Side-chain substitutions in a minibinder against a DUF5063 protein

The target was a DUF5063 domain-containing protein from Actinomycetes.

Target sequence: MSDPLVESRSEDLGEFAAEIADQVESFVIAVREIARSTDAGSAVSLLLLEVSQLLLAGGRLGAITDIVPPEPFEPDVGPDPDIDDLRTRLAKLLAPIDRYVEIFDPYENPPSATTFVISDDLALIVSDLLHGLAHFRAGRPVEALWWWQFSYLSHWGTHAGAMVRALQSVVAHDRLDV

Starting minibinder: MLNLDTLARRVVEESDDEEEKEELYEAYRKALFDEEAKRRLYRRLRETAEEGEDAQAEVMREFLREYRERNR

Folding the sequences together gives this model.
């Protein structure tokens, strides 16, 4: 492919993928560090910050046209990451506020409420983000973007958005009540 | 394209059998943590995006029943 427009777009996607990869790595590291913490109060504030930053990256993924990988085949990127320990540590750390109620889908009619679980959702987000990183590290930046964009739109974006609202509410209740 | 949780809920709620509903929901949860299975599901769903919500529900239905059988 030597079309100048296609070459420019490919270089732009490669730079974008590298930016998202950096944000994904920072998020995963931060969540793992928070999960090792014994201080639930600062954990909530740090998670609010980290998930807010992730949502900005998600918004960038959602703001571009659909990513189309250059090849139809996607090889297995290795064994599944073990996120069960992460989930268990987060559930223990966040126990008083781990479960919250949110609207399942704001556009369904009639609307319904459901229970979300912060520890489960953080672990699943980390799993999805790491899958994209595996593609990126294997030299497949467009496939990484495809995975991050698709999983954002179809799954973790909803959970991250709901979680930020819940975490902000916890921080607000703590700061406004004496 | 529909959200994964919405598709899964739609498929699970098609059953009148509470035991089957529990098994299908458990299969969904396990598949979310199974990178290979999740990748295949995403690919199938993206391939059927132009065919509408009923086609996507059929993809999810077949996926969950196959996954449950493979992991019984």
């Amino acid at each position: 492919m030597s079309d100048p427009l296609v070459e420019s777009r490919s270089e732009d996607l490669g730079e974008f993928a590298a930016e998202i990869a950096d944000q994904v790595e920072s998020f995963v590291i931060a969540v793992r560090e928070i999960a090792r913490s014994t201080d639930a109060g600062s954990a909530v504030s740090l998670l609010l910050l980290e998930v807010s930053q992730l949502l900005l990256a998600g918004g960038r993924l959602g703001a571009i046209t659909d990513i189309v990988p250059p090849e139809p085949f996607e090889p297995d990127v290795g064994p599944d990451p073990d996120i069960d320990d992460l989930r268990t540590r987060l559930a223990k750390l966040l126990a008083p506020i781990d479960r919250y109620v949110e609207i399942f889908d704001p556009y369904e009619n009639p609307p319904s409420a459901t229970t979300f679980v912060i520890s489960d959702d953080l672990a699943l987000i980390v799993s999805d983000l790491l899958h994209g990183l595996a593609h990126f590290r294997a030299g497949r930046p467009v496939e990484a973007l495809w995975w991050w964009q698709f999983s954002y739109l179809s799954h973790w974006g909803t959970h991250a958005g709901a979680m930020v609202r819940a975490l902000q509410s916890v921080v607000a209740h703590d700061r406004l009540d004496v | 394209m529909l959200n994964l949780d919405t598709l899964a809920r739609r498929v699970v709620e098609e059953s009148d059998d509470e035991e089957e509903k529990e098994e299908l929901y458990e299969a969904y949860r396990k598949a979310l943590f199974d990178e290979e299975a999740k990748r295949r599901l995403y690919r199938r769903l993206r391939e059927t995006a132009e065919e509408g919500e009923d086609a996507q529900a059929e993809v999810m239905r077949e996926f969950l029943r196959e996954y449950r059988e493979r992991n019984r």

Every structure and binding outcome here was predicted by computer rather than measured.

The first variant was Leu32Val/Glu35Gln/Lys38Leu. Binder Leu32 lay against target Leu124 and His155, Glu35 touched target Asp80 and Pro81 and hydrogen-bonded to His131, and Lys38 formed a salt bridge with target Asp128. The combination was predicted to be deleterious, so the starting design remained the incumbent, the best so far. No reliable binding pose emerged. Losing the salt bridge may have mattered, but the three effects could not be separated.

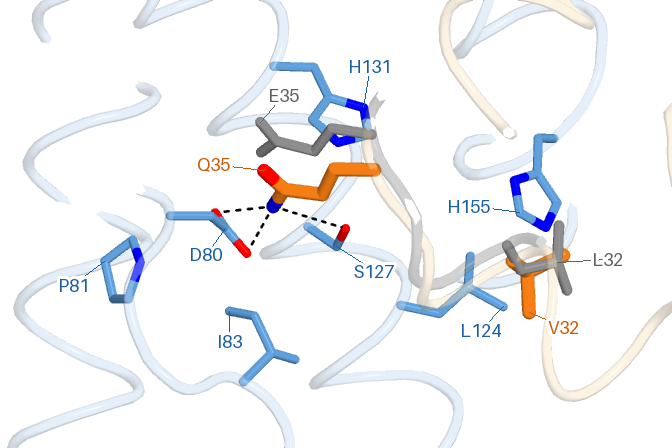
Glu35Gln and Leu32Val near target Asp80, Leu124, His131 and His155, with old side chains gray, new ones orange and target residues blue. Throughout, dashed lines are the polar contacts of just the one model drawn; the discussion ignores those that don't recur across predictions.

In Thr6Ser/Ala8Val/Tyr42Val, the original Thr6 grazed target Phe104 and Asp105, Ala8 had no consistent contact, and Tyr42 rested on target Trp147, Phe150 and Ser151. This variant was computed to be unfavorable, and its placement was uncertain. Tyr42 had the most packing to lose, making it the likeliest cause.

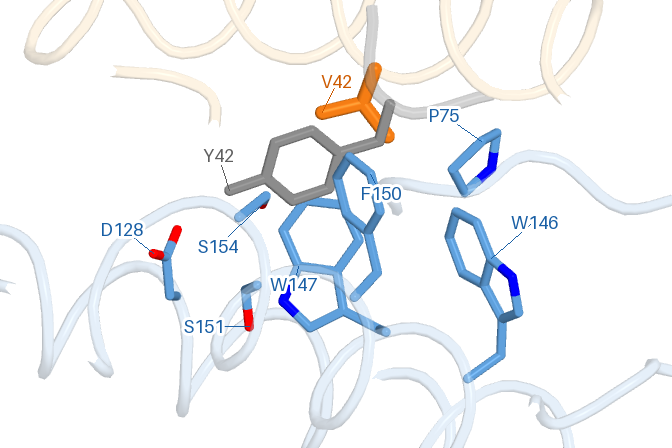
Tyr42Val beside target Trp147, Phe150 and Ser151.

Asp5Ser changed a residue in the binder's first helix that touched target Phe104 and hydrogen-bonded to His159. The prediction was deleterious, with no dependable pose. Serine is shorter and uncharged, and probably could not replace the carboxylate as the histidine's partner.

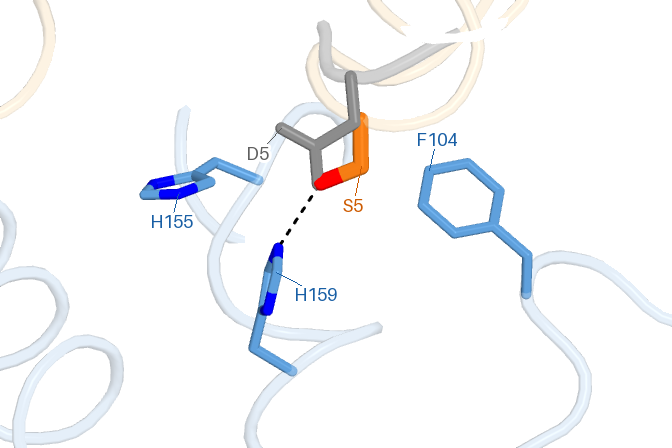
Asp5Ser near target Phe104 and His159.

Tyr42Val was then tested alone, replacing the ring that lay on target Trp147, Phe150 and Ser151. It was computed to be unfavorable even without its earlier companions. The binder could not be placed with confidence. Valine is hydrophobic, but likely too short to cover this aromatic patch, and its branched shape suits a helix less well.

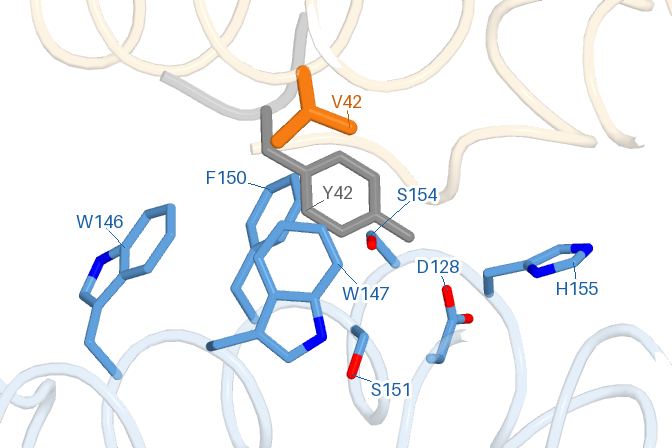
Tyr42Val with target Trp147, Phe150 and Ser151.

Leu32Val was also tried singly, at the second-helix position that met target Leu124 and His155. It too was predicted to be deleterious and yielded no trustworthy pose. Valine is just one carbon smaller, which suggested that the contact depended on leucine's reach and shape as well as its greasiness.

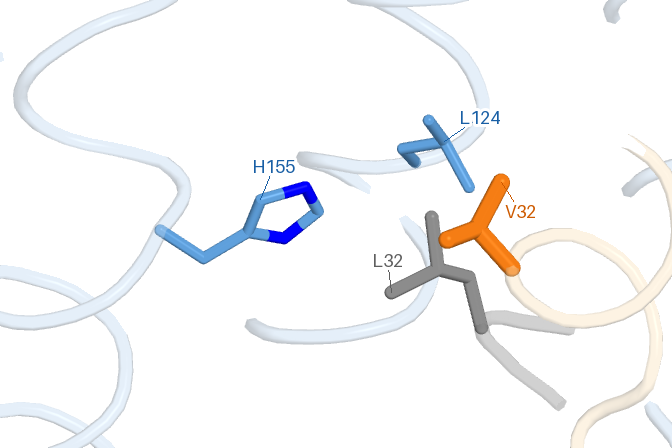
Leu32Val next to target Leu124 and His155.

Tyr42Gln put a flexible amide in place of the ring on target Trp147, Phe150 and Ser151. The computed effect was unfavorable, and the pose was again unresolved. Glutamine is longer than valine and can form hydrogen bonds, so the likely shortcoming of both was the lack of a broad aromatic face.

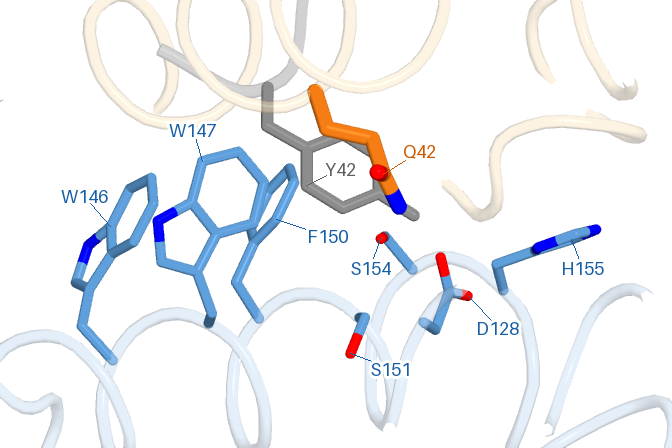
Tyr42Gln among target Trp147, Phe150 and Ser151.

Glu36Pro altered a residue near the start of the binder's third helix that only brushed target Asp80. It was predicted to be beneficial, and this variant became the incumbent. Pro36 packed against Asp80, while binder Arg39 gained a hydrogen bond to the backbone of target Asp76. Proline often fits well in a helix's first turn, and here it also removed a negative charge beside an acidic loop. Either could have helped.

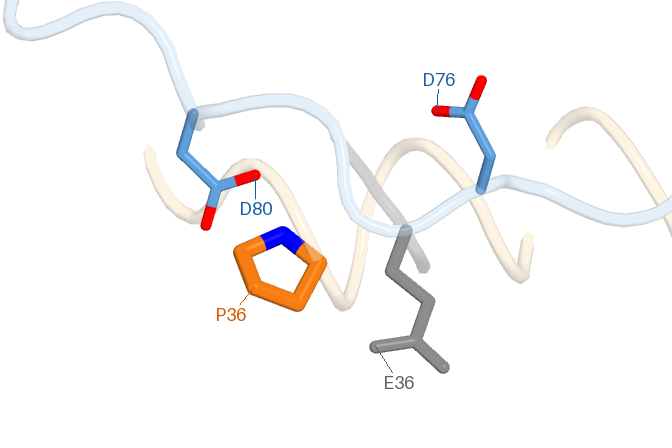
Glu36Pro near target Asp76 and Asp80.

Tyr42Val was next made in the Pro36 background, where the tyrosine hydrogen-bonded to target Asp128 and packed against it, Trp147 and Phe150. The substitution was computed to be strongly unfavorable. No credible pose remained, presumably because valine could supply neither the ring's packing nor the hydroxyl's bond.

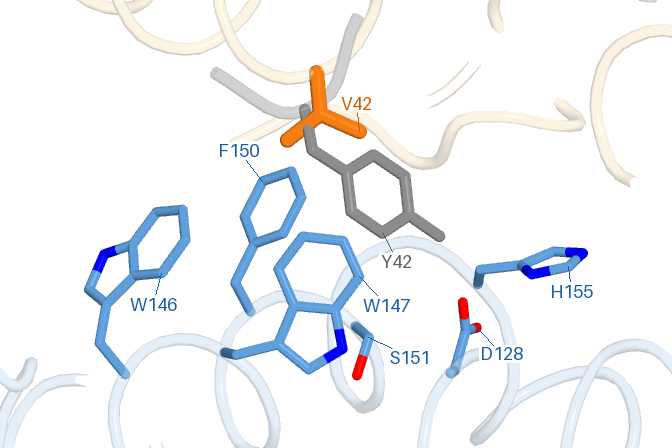
Tyr42Val near target Asp128, Trp147 and Phe150.

Asn3Thr changed the binder's N-terminal loop, where asparagine had hydrogen-bonded to target Thr158 and the backbone of Ser154. The prediction was beneficial, and Thr3 was carried forward with Pro36. Threonine packed on Ser154 without keeping those bonds. Elsewhere, binder Arg46 gained a salt bridge to target Glu143, and Arg39 lost its bond to Asp76. These exchanges did not clearly explain the gain, though threonine is good at capping the start of a helix and may have steadied the one that followed.

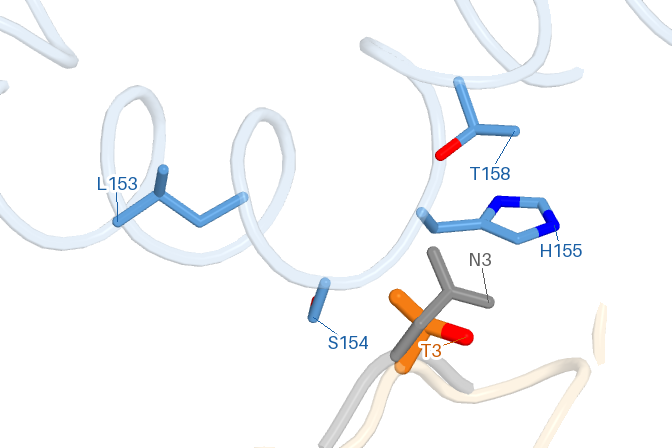
Asn3Thr beside target Ser154 and Thr158.

Tyr28Phe removed the hydroxyl from a second-helix residue that made only glancing contact with target His155. The change was predicted to be strongly deleterious. Phe28 had no steady contact with the target, and binder Leu32 lost its packing on His155. The hydroxyl may have helped organize this region, but such sparse contacts hardly accounted for so large an effect.

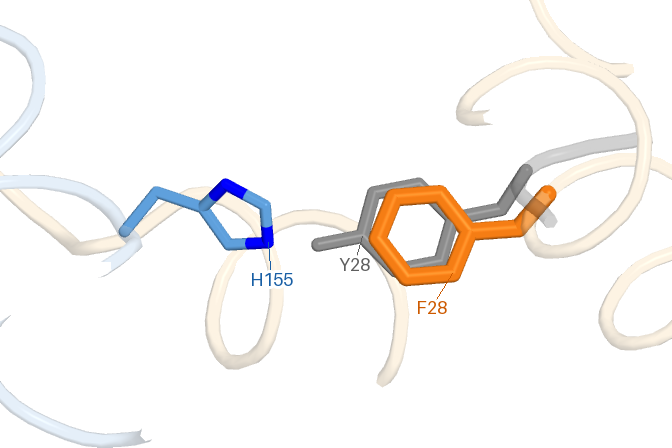
Tyr28Phe near target His155.

Phe33Gln replaced a ring that lay across target Ile83, Arg87, Asp120 and Leu124. This was computed to be highly unfavorable, and the binder no longer had a well-defined placement. Although the patch included charged residues, it apparently called for a broad nonpolar group to cover the isoleucine, the leucine and the arginine's hydrocarbon stem.

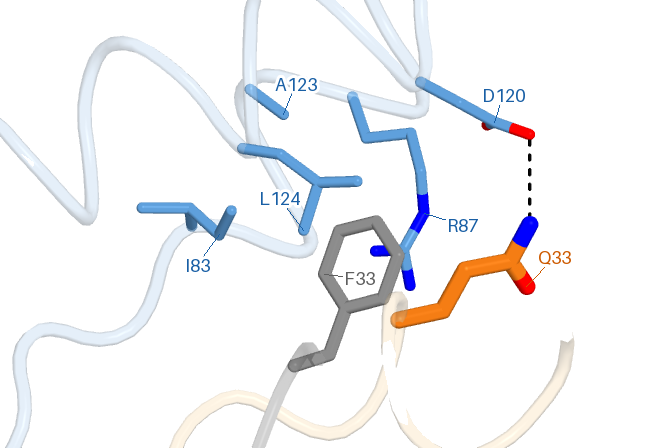
Phe33Gln among target Ile83, Arg87, Asp120 and Leu124.

Glu35Pro addressed a glutamate that, in the incumbent, touched target Asp80 and Pro81, hydrogen-bonded to Ser127 and sat close to the similarly charged Asp128. The computed effect was favorable, so Pro35 joined Thr3 and Pro36. It packed only on Asp80, while binder Arg46 picked up contact with target Pro69. Relief of charge repulsion and a stiffer start to the helix plausibly outweighed the lost hydrogen bond.

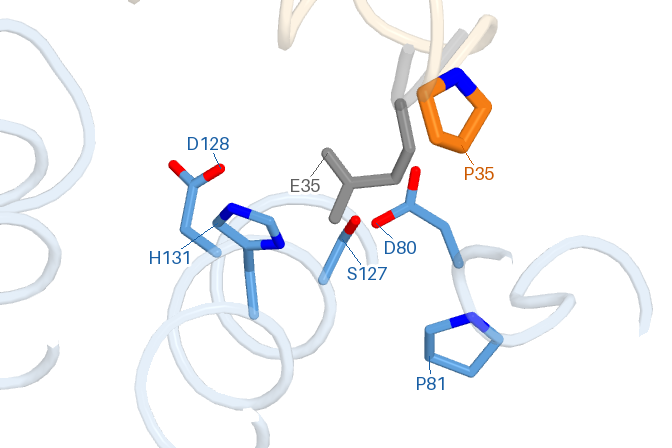
Glu35Pro near target Asp80, Pro81, Ser127 and Asp128.

Asp5Tyr put a large ring where aspartate met target Phe104 and hydrogen-bonded to His159. It was predicted to be severely deleterious. Tyr5 packed on Phe104 and Thr114 and hydrogen-bonded to the latter, and binder Thr3 also reached Phe104. However, the His159 bond disappeared, as did binder Arg9's packing on Phe104, Arg29's salt bridge to target Asp120 and Leu32's contact with His155. The ring may have shifted the binder. Taken with the serine result, this pointed to a specific fit between aspartate and His159.

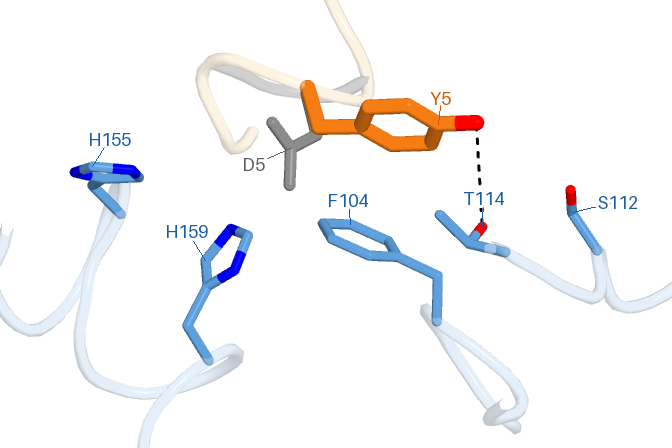
Asp5Tyr near target Phe104, Thr114 and His159.

Thr6Gln/Ala49Met/Glu51Gly changed residues with little part in the interface: Thr6 skimmed target Phe104, and neither Ala49 nor Glu51 touched the target consistently. The set was computed to be favorable, and all three entered the incumbent. Gln6 packed on Phe104 and hydrogen-bonded to target Asp105, Met49 reached target Trp146, and Gly51 still had no stable contact. Binder Arg39 also gained a salt bridge to target Asp128 and hydrogen bonds to the side chain and backbone of Ser127. The longer side chains probably extended the interface at its edges, but no single substitution could be credited.

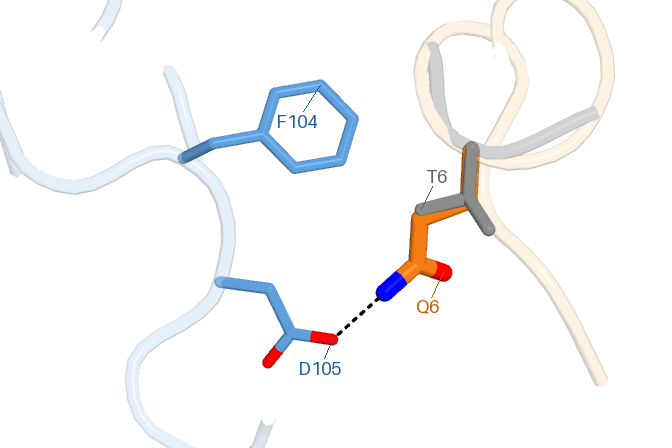
Thr6Gln beside target Phe104 and Asp105.

In Tyr28Arg/Pro35Arg/Arg46His, the outgoing Tyr28 lightly touched target His155 and Pro35 sat on Asp80. Arg46 packed on target Pro69 and Trp146, hydrogen-bonded to the backbone of Glu71 and formed a salt bridge with Glu143. Together the substitutions were predicted to be deleterious. Arg28 remained marginal, and Arg35 touched Asp80 and Ile83 and bonded to the backbone of Pro81. His46 packed on Pro69, Phe73, Trp146 and Phe150 but lacked the arginine's polar links. Binder Arg29 also lost its salt bridge to Asp120, and Arg39 its bonds to Ser127. The added packing seemingly did not make up for these losses, though the blame could not be apportioned.

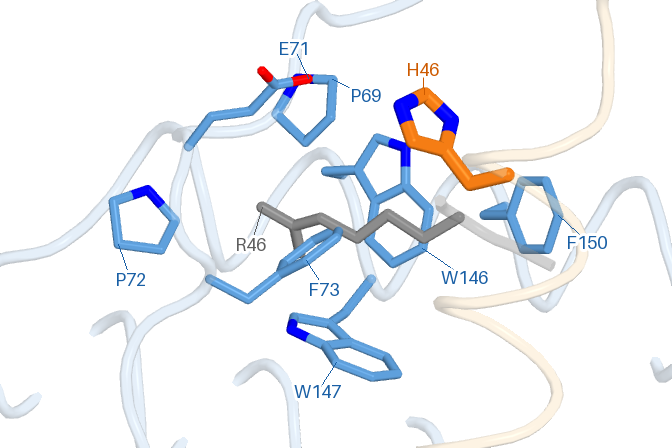
Arg46His among target Pro69, Glu71, Phe73, Trp146 and Phe150.

Tyr42His offered a smaller, more polar ring in place of the tyrosine that packed on target Asp128, Trp147 and Phe150 and hydrogen-bonded to Asp128. The outcome was computed to be unfavorable. His42 packed on Trp147, Phe150 and Ser151, while binder Leu4 gained packing on target Ser154 and Phe33 on Ile83. But position 42 no longer reached Asp128, and binder Arg39 lost its links to Ser127 and Asp128. A ring alone seemed insufficient, with tyrosine's length and hydroxyl probably supporting the neighboring polar network.

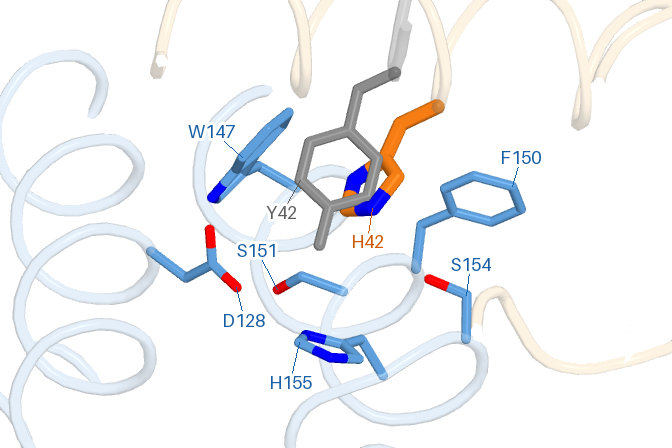
Tyr42His near target Asp128, Trp147, Phe150 and Ser151.

The best design overall therefore carried Asn3Thr/Thr6Gln/Glu35Pro/Glu36Pro/Ala49Met/Glu51Gly. It was predicted to bind far better than the starting design, with a confidently modelled interface.

Final minibinder: MLTLDQLARRVVEESDDEEEKEELYEAYRKALFDPPAKRRLYRRLRETMEGGEDAQAEVMREFLREYRERNR

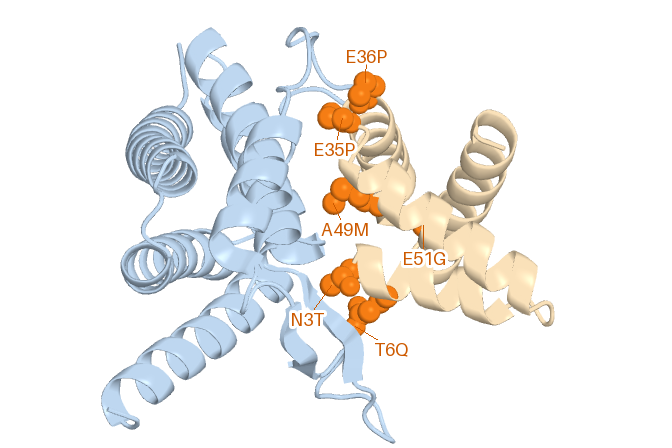
The final complex, with the target pale blue, the binder pale orange and side chains that differ from the start as orange spheres.

For this target, the predictions favored well-fitted hydrophobic anchors: binder Tyr42 on target Trp147 and Phe150, with its hydroxyl at Asp128, and binder Leu32 and Phe33 around target Leu124. They also favored aspartate at binder position 5, facing target His159, and tyrosine at 28, despite its scant contact.

Around these anchors, the best model met the target's acidic residues with basic ones, pairing binder Arg9 with Glu108, Arg29 with Asp120, Lys38 with Asp128, Arg39 with Asp80 and Asp128, Arg43 with Glu74, and Arg46 with Glu143. None of these was tested alone. Near target Asp80, the predictions preferred proline to glutamate at binder positions 35 and 36. They also favored threonine at 3 and, as a set with Gly51, Gln6 and Met49 reaching toward target Phe104 and Trp146.

The changes to avoid, by these predictions, were shrinking the anchors or making them more polar, removing Tyr28's hydroxyl, placing acidic side chains beside target Asp80 and Asp128, and adding packing at the expense of established salt bridges and hydrogen bonds.